Antibody edits against an Allomeiothermus silvanus glyoxalase/bleomycin resistance protein/dioxygenase

The target is the glyoxalase/bleomycin resistance protein/dioxygenase of Allomeiothermus silvanus: MNKYLSRVSLYTPDLEPALEFYRSLGLEPRRELPARKGHRAVELGFSGSPGQASSEAACLILHDDPRRQFTDLEIEVEDVRELYKTLKLNPAILWLELPGEGADGWQATLRGPDGNVLHIHSS

The starting antibody Fv, numbered sequentially along each chain, is: VH: QVQLQESGPGLVKPSETLSVTCTVSGGSINFNNYEWGWIRQPPGKGLEWIGSIGINGTTFYNPSLKSRVTISVDTSKNQFSLKLSSVTAADTAVYYCARAHLGVGGFGTGELFIYFQHWGQGTLVTVSS VL: DIQMTQSPSTLSASVGDSVTITCRASQSISSYLAWYQQKPGKAPKLLIYKASTLASGVPSRFSGSGSGTEFTLTISSLQPDDFATYYCQQDYDDPFTFGQGTKLEIK

Predicted starting complex, target first:
Amino acid sequence: MNKYLSRVSLYTPDLEPALEFYRSLGLEPRRELPARKGHRAVELGFSGSPGQASSEAACLILHDDPRRQFTDLEIEVEDVRELYKTLKLNPAILWLELPGEGADGWQATLRGPDGNVLHIHSS
Amino acid sequence: QVQLQESGPGLVKPSETLSVTCTVSGGSINFNNYEWGWIRQPPGKGLEWIGSIGINGTTFYNPSLKSRVTISVDTSKNQFSLKLSSVTAADTAVYYCARAHLGVGGFGTGELFIYFQHWGQGTLVTVSS
Amino acid sequence: DIQMTQSPSTLSASVGDSVTITCRASQSISSYLAWYQQKPGKAPKLLIYKASTLASGVPSRFSGSGSGTEFTLTISSLQPDDFATYYCQQDYDDPFTFGQGTKLEIK
Repeated sequence: MNKYLSRVSLYTPDLEPALEFYRSLGLEPRRELPARKGHRAVELGFSGSPGQASSEAACLILHDDPRRQFTDLEIEVEDVRELYKTLKLNPAILWLELPGEGADGWQATLRGPDGNVLHIHSS
Repeated sequence: QVQLQESGPGLVKPSETLSVTCTVSGGSINFNNYEWGWIRQPPGKGLEWIGSIGINGTTFYNPSLKSRVTISVDTSKNQFSLKLSSVTAADTAVYYCARAHLGVGGFGTGELFIYFQHWGQGTLVTVSS
Repeated sequence: DIQMTQSPSTLSASVGDSVTITCRASQSISSYLAWYQQKPGKAPKLLIYKASTLASGVPSRFSGSGSGTEFTLTISSLQPDDFATYYCQQDYDDPFTFGQGTKLEIK
């Protein structure tokens, strides 16, 4: 079912000092991501990560939108729709976004039984 | 299923403070994936967002009203409230409370969509002498 | 503030018709747009968010499209229940702003 953890998203109230800190841990900025007006989101990855599998290596999303002061995870799975068929039977799951098809495959978003937000994606 | 119900004064005199309370039932006020907002509609007119309260008690106010607006939460009563000071006739409106859903973008990125899925019935507040 | 301009202001149609309502933003808002339906004396009801995603429980005869500055709400095969006022709302920047509304009336 689950394939790998692909992304972790973290909030920071002050993006530039936070970027300096994560660079000191070996995380390099890779690109700017879409964000609401007046805010930024930056994708970071490890310097010297296994280079042959960069698409499978987890990356960090660092952003400064004060509405999104929570951590959320993205998991790459083999088939979002098959996983949804199983998970929809669990009443403790709140679906924030039902499965939908995008340019890069299928995706959905849920809040699990413990209250954490999880994105699931399949190519 | 969550339900929202406004209670307000009905009539407020000019220059006084308008106060409306939203009572939430069928669920607790929480800020994980939700923001709790106030929207108003003058009779026969369109909708205006007043402000919201979200995660960590962070408030977001319409700049046109920010000097006069306070939004607060009382978790022990499962209520959130709007106060609007120094009112005039222009503040006459139906006042709605609403719960906004916070939707995240397709790649678990920094994208955030805010849309009001649950609304109270609204309460009319008239500002008149 | 991002201004949202709807057209037309009033639209007359018959049951069974298909109609399109347009919403234009004063600057690009990407896909940060929602559509609401409001009947007299009632609160607005969410129809569409993220420009094109249908809200839970909304009939598939409603559809949304657009990005950037121009957006449309299409209602196919109108039902008696669809005669109402429709509002678009952007959530790209504070303050969130609504269009002036489009009243859909029975012909």

All structures and binding outcomes here are computed predictions, not experimental measurements.

How does a mutant with VH N33V, VH I55P and VL Y32L compare with the start? It is about level by the score, so the start remains the current lead. VH V33 trades a hydrogen bond to target R111 for packing, and VH P55 adds target R67. VL L32 loses the tyrosine's contact with target R36, so gains and losses may cancel.

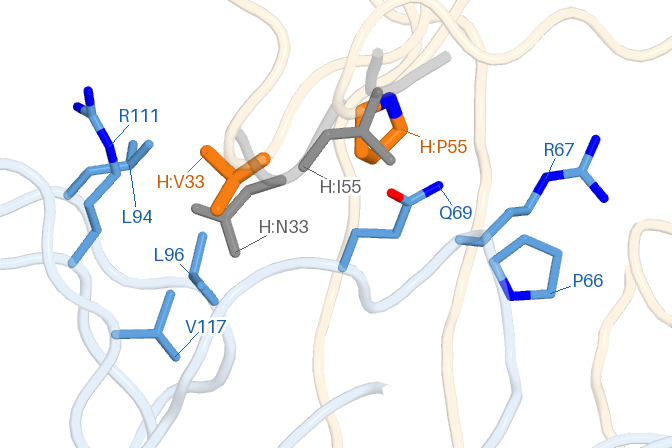
VH N33V and I55P near target R67, Q69, L96 and R111, with old side chains gray, new ones orange and target residues blue. Here and below, any dashes link polar atoms that lie close in one sampled model; the text goes by what most predictions agree on, which may be fewer bonds.

What do VH G106D and I114V do? The score is essentially unchanged, and neither is kept. VH D106 only grazes target Q107, while the shorter VH V114 stops packing against target R36 and R67. New backbone hydrogen bonds elsewhere in CDR-H3 may compensate.

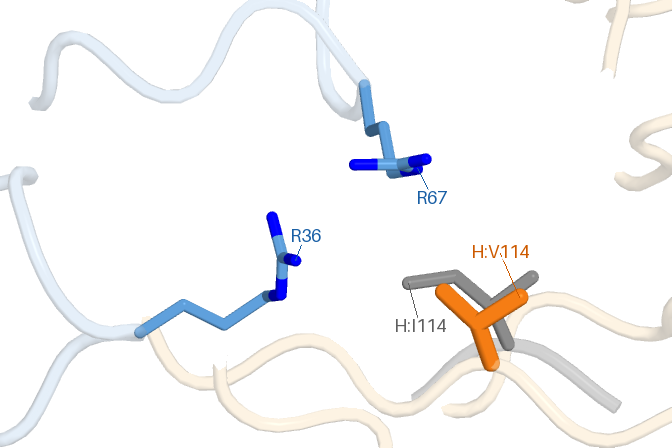
VH I114V beside target R36 and R67.

What about VH G106S with VL Y49F and Y92N? This mutant is inferior by the score. VL F49 lacks the hydroxyl that bonded to target E97, and VL N92 gives up packing against target R36 and K37 along with a backbone hydrogen bond. These losses seem likelier causes than VH S106, which stays peripheral.

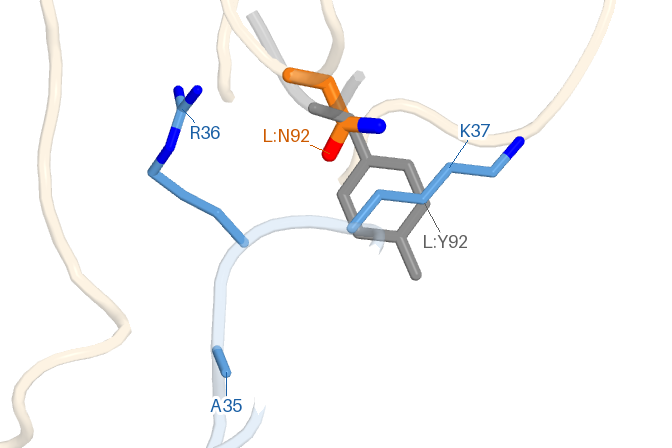
VL Y92N beside target A35, R36 and K37.

How does VH N33L fare alongside VH I114V? Superior by the score, the pair becomes the current lead. VH L33 loses the hydrogen bond to target R111 but packs against target F70, L96, R111 and V117, a largely nonpolar patch that plausibly suits leucine. VH V114 again sheds contacts, though neither edit is tested alone.

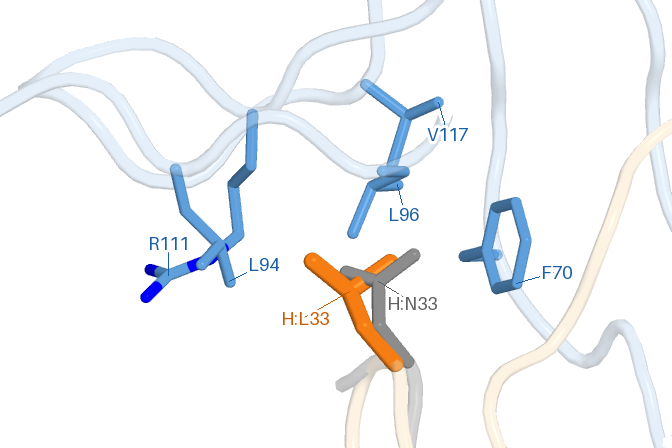
VH N33L among target F70, L96, R111 and V117.

What follows from adding VH T59L, L102F and G108F? The result is superior by the score, and all three carry forward. Where glycine offered a backbone hydrogen bond to target E74, VH F108 lies against target R7, S9, I61, D72 and H119. Covering this largely strand surface may explain the gain, but credit cannot be separated. VH L59 has no stable contact, VH F102 only fleeting ones, and VH L33 exchanges much of its packing for a backbone bond to target R111.

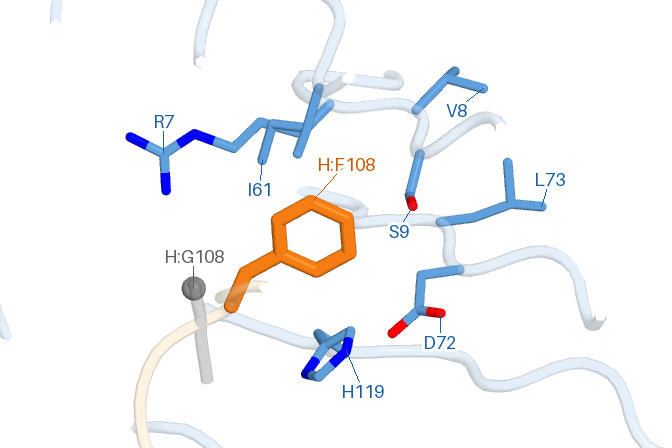
VH G108F near target R7, I61, D72 and H119, with the old binder overlaid on the new pose.

How do VH L33P, VH Y34F and VL D94S compare? They are inferior by the score. VH P33 and F34 both gain packing around target L96, but VL S94 loses the salt bridges to target R36 and R67. The added nonpolar contact apparently cannot replace that charge pairing.

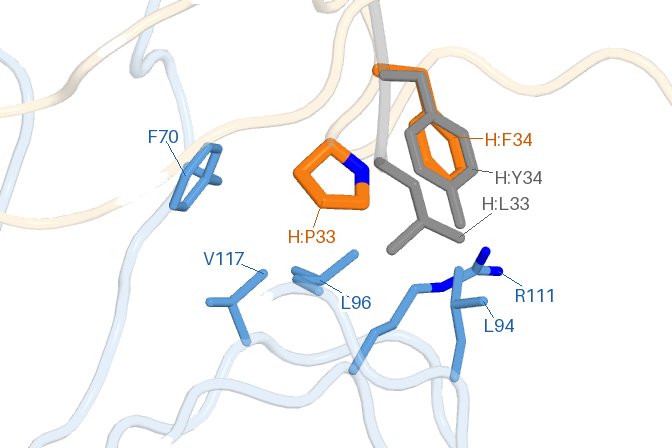
VH L33P and Y34F near target F70, L94, L96 and R111, with the old binder overlaid on the new pose.

What if VH L33N, F108G and V114I restore three starting residues? By the score, this is inferior to the current lead. VH I114 regains target R36 and R67, and VH N33 hydrogen-bonds to target R111. VH G108, however, gives up all the ring's packing, which fits the idea that a large side chain helps there.

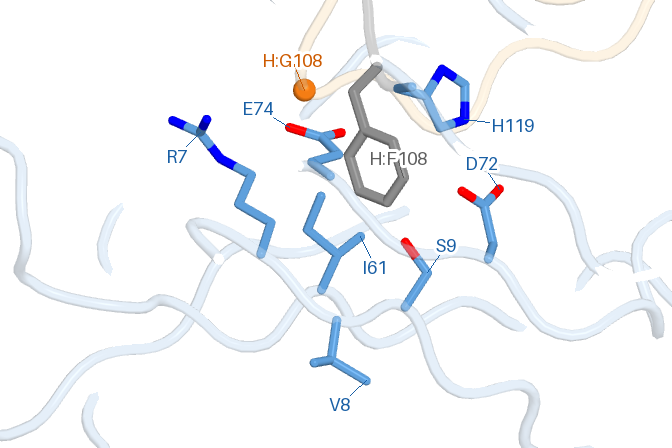
VH F108G near target R7, I61, D72 and E74.

What happens with VH F60K, G106T and F107I? The mutant is far inferior by the score, and no reliable complex is predicted, so its contacts are unknown. VH F60 had rested on target P66 and R67, and VH F107 on target Q107. A lysine near that arginine could be repelled.

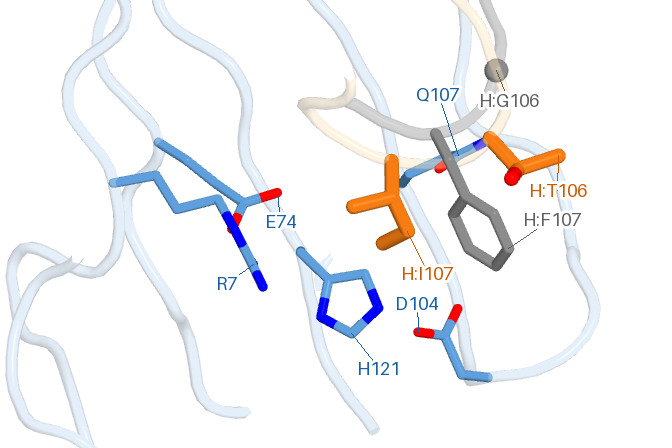
VH F107I and G106T with target E74, D104, Q107 and H121.

Where do VH F102W, VH F108H and VL Y92D leave the design? They leave it inferior by the score. VH W102 gains packing against target F70 and R111, and VL D92 gains a salt bridge to target K37 while losing target R36. VH H108 has just a hydrogen bond to target R7, suggesting that a smaller, polar ring replaces phenylalanine poorly.

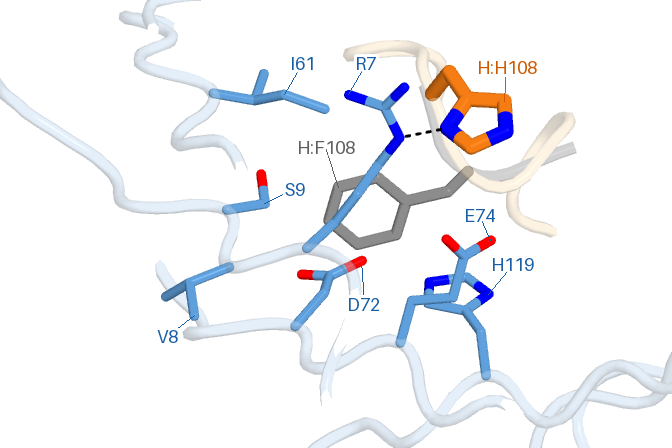
VH F108H near target R7, I61 and D72.

What is the effect of VH Y34L, V104S and E111Y? This combination is inferior by the score, and the pose shifts. VH S104 loses valine's packing against target L96, while VH Y111 loses backbone hydrogen bonds to target P34 and R68. VH position 34 makes no lasting contact either way, so a disturbed CDR-H3 is a plausible cause.

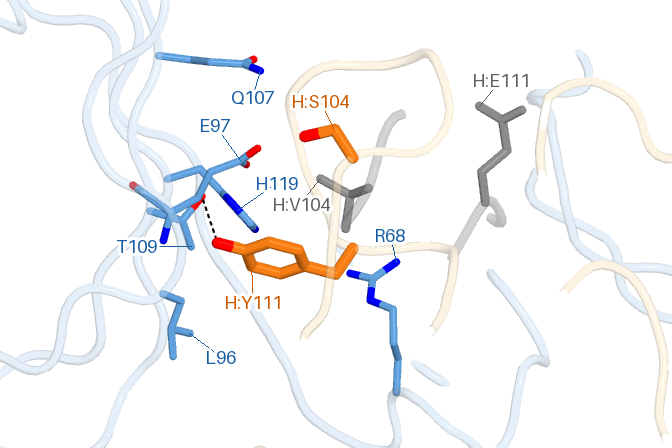
VH V104S and E111Y near target R68, L96, E97 and Q107, with the old binder overlaid on the new pose.

How does a mutant carrying VH L33Y, F60M and G110Y do? It is far inferior by the score, despite many new contacts. VH Y33 adds hydrogen bonds to the target backbone, and VH Y110 reaches target S9, I61 and D72, the very residues VH F108 loses. VH M60 also loses target P66. The two CDR-H3 rings may compete for one surface, although the contacts do not clearly explain so large a drop.

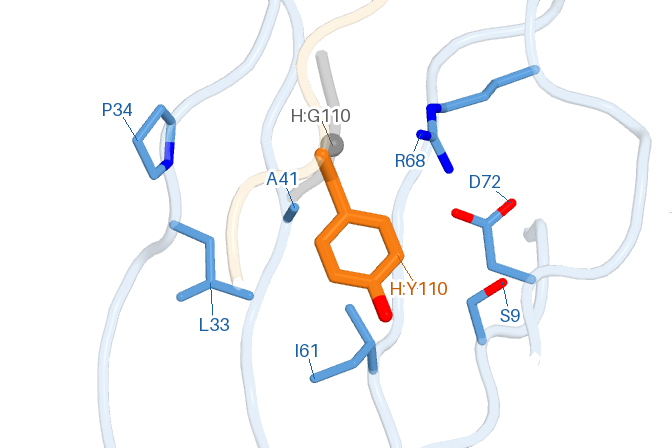
VH G110Y among target S9, L33, P34, I61, R68 and D72.

What about VH F108W and Y115W with VL P95A? This mutant is superior by the score and becomes the current lead. VH W108 keeps target R7 and I61 but touches fewer residues than phenylalanine, and the other two positions have no stable target contact before or after. VL D94 gains a hydrogen bond to target H39, while VL D93 loses its salt bridge to target K37. The contacts leave the gain unexplained.

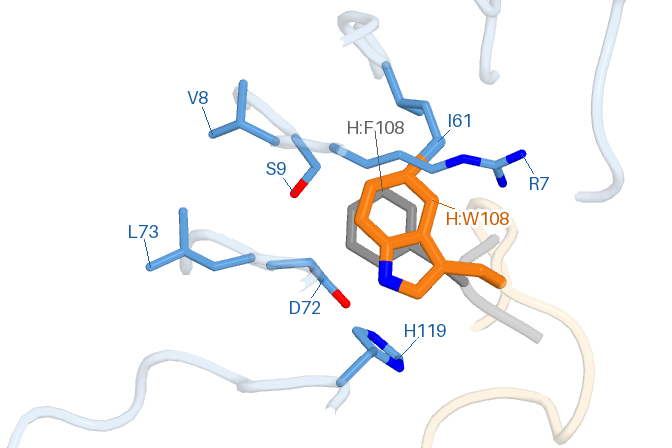
VH F108W near target R7, I61, D72 and H119.

How do VH E35R, VH V104A and VL D93N fare? By the score they are far inferior, with no dependable pose. VH E35 had formed a salt bridge with target R67, so reversing its charge probably creates repulsion. Trimming VH V104, which lay against target F70 and V117, and neutralizing VL D93 beside target K37 could also contribute.

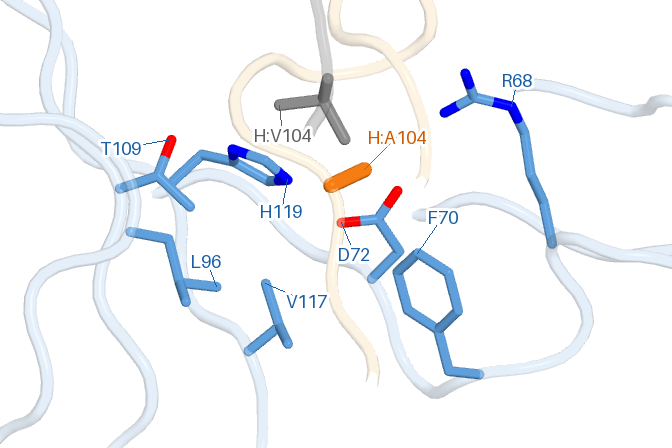
VH V104A with target F70, L96 and V117.

What comes of VH L33M, VH F107W and VL D93Y? They roughly tie with the current lead by the score and are not kept. VH M33 adds packing around target R111, and VH W107 newly reaches target E74, Q107 and H121. VL Y93 keeps target K37 but loses a backbone bond to target R36. More contact need not mean stronger predicted binding.

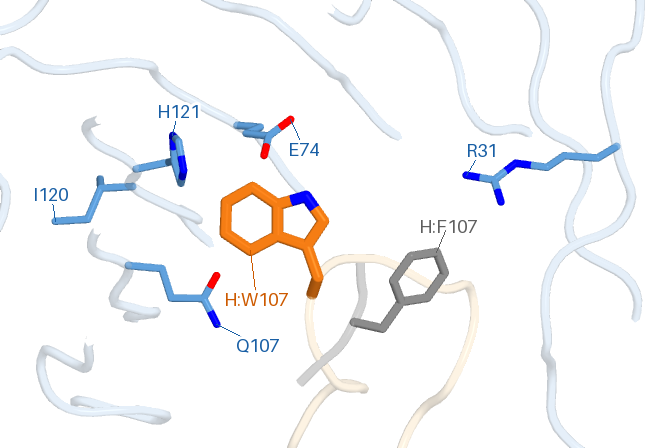
VH F107W near target E74, Q107 and H121.

What do VH E35A and F60R do together? They make the mutant far inferior by the score, and its pose cannot be placed with confidence. Both original residues contacted target R67. Removing the acid and adding a positive charge probably makes this site unfavorable for that arginine.

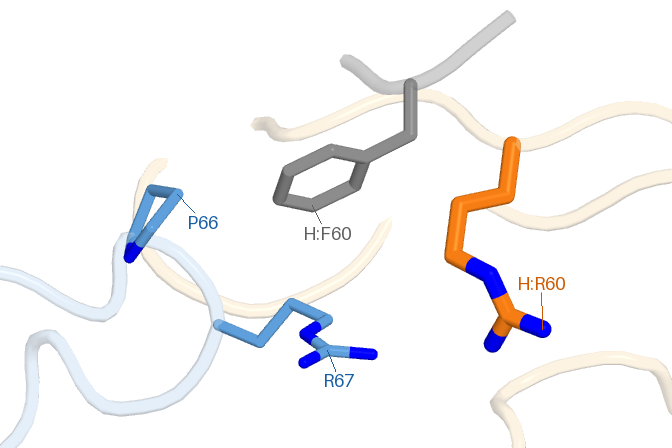
VH F60R with target P66 and R67.

How do VH V104Q and VL Y92W compare? The pair is inferior by the score. VL W92 preserves the tyrosine's contacts, while VH Q104 leaves target F70, reaches target L96 and hydrogen-bonds to target D72. VL K50 also loses its salt bridge to target E97. That loss, or a polar group on a nonpolar patch, may be responsible.

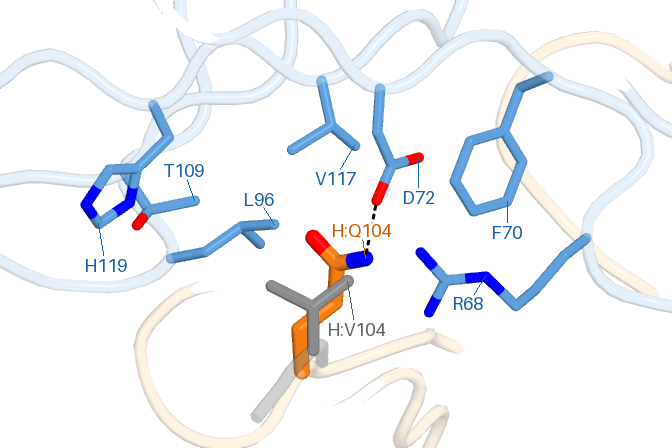
VH V104Q near target F70, D72, L96 and V117.

The best design overall, far superior to the start by the score, carries VH N33L, T59L, L102F, G108W, I114V and Y115W, plus VL P95A: VH: QVQLQESGPGLVKPSETLSVTCTVSGGSINFNLYEWGWIRQPPGKGLEWIGSIGINGTLFYNPSLKSRVTISVDTSKNQFSLKLSSVTAADTAVYYCARAHFGVGGFWTGELFVWFQHWGQGTLVTVSS VL: DIQMTQSPSTLSASVGDSVTITCRASQSISSYLAWYQQKPGKAPKLLIYKASTLASGVPSRFSGSGSGTEFTLTISSLQPDDFATYYCQQDYDDAFTFGQGTKLEIK

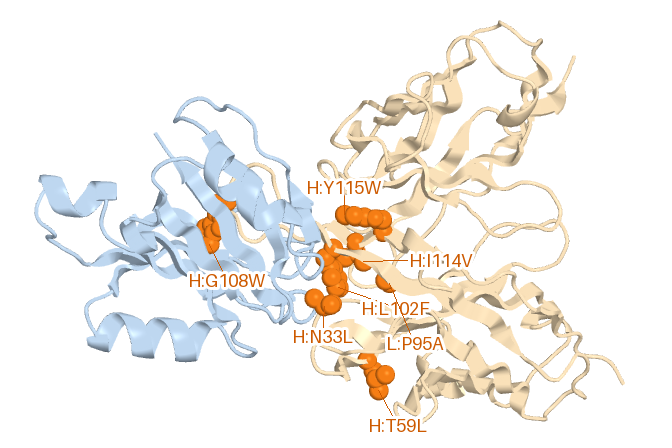
The final complex, with the target pale blue, the binder pale orange and side chains that differ from the start as orange spheres.

The predictions favor acidic and aromatic partners for the target's basic loops: VH E35 and F60 around target R67, VL D94 between target R36 and R67, and VL Y92 against target R36 and K37. They also favor a large, nonpolar ring at VH 108 over target R7 and I61, valine at VH 104, leucine at VH 33 near target R111, and intact backbone bonds from VH G110 and E111 to target P34.

Because the edits come in groups, each preference is an inference. On that basis, the predictions favor avoiding positive charge at VH 35 or 60, polar side chains at VH 104, a bulky ring at VH 110 alongside the one at VH 108, and loss of the acid at VL 94.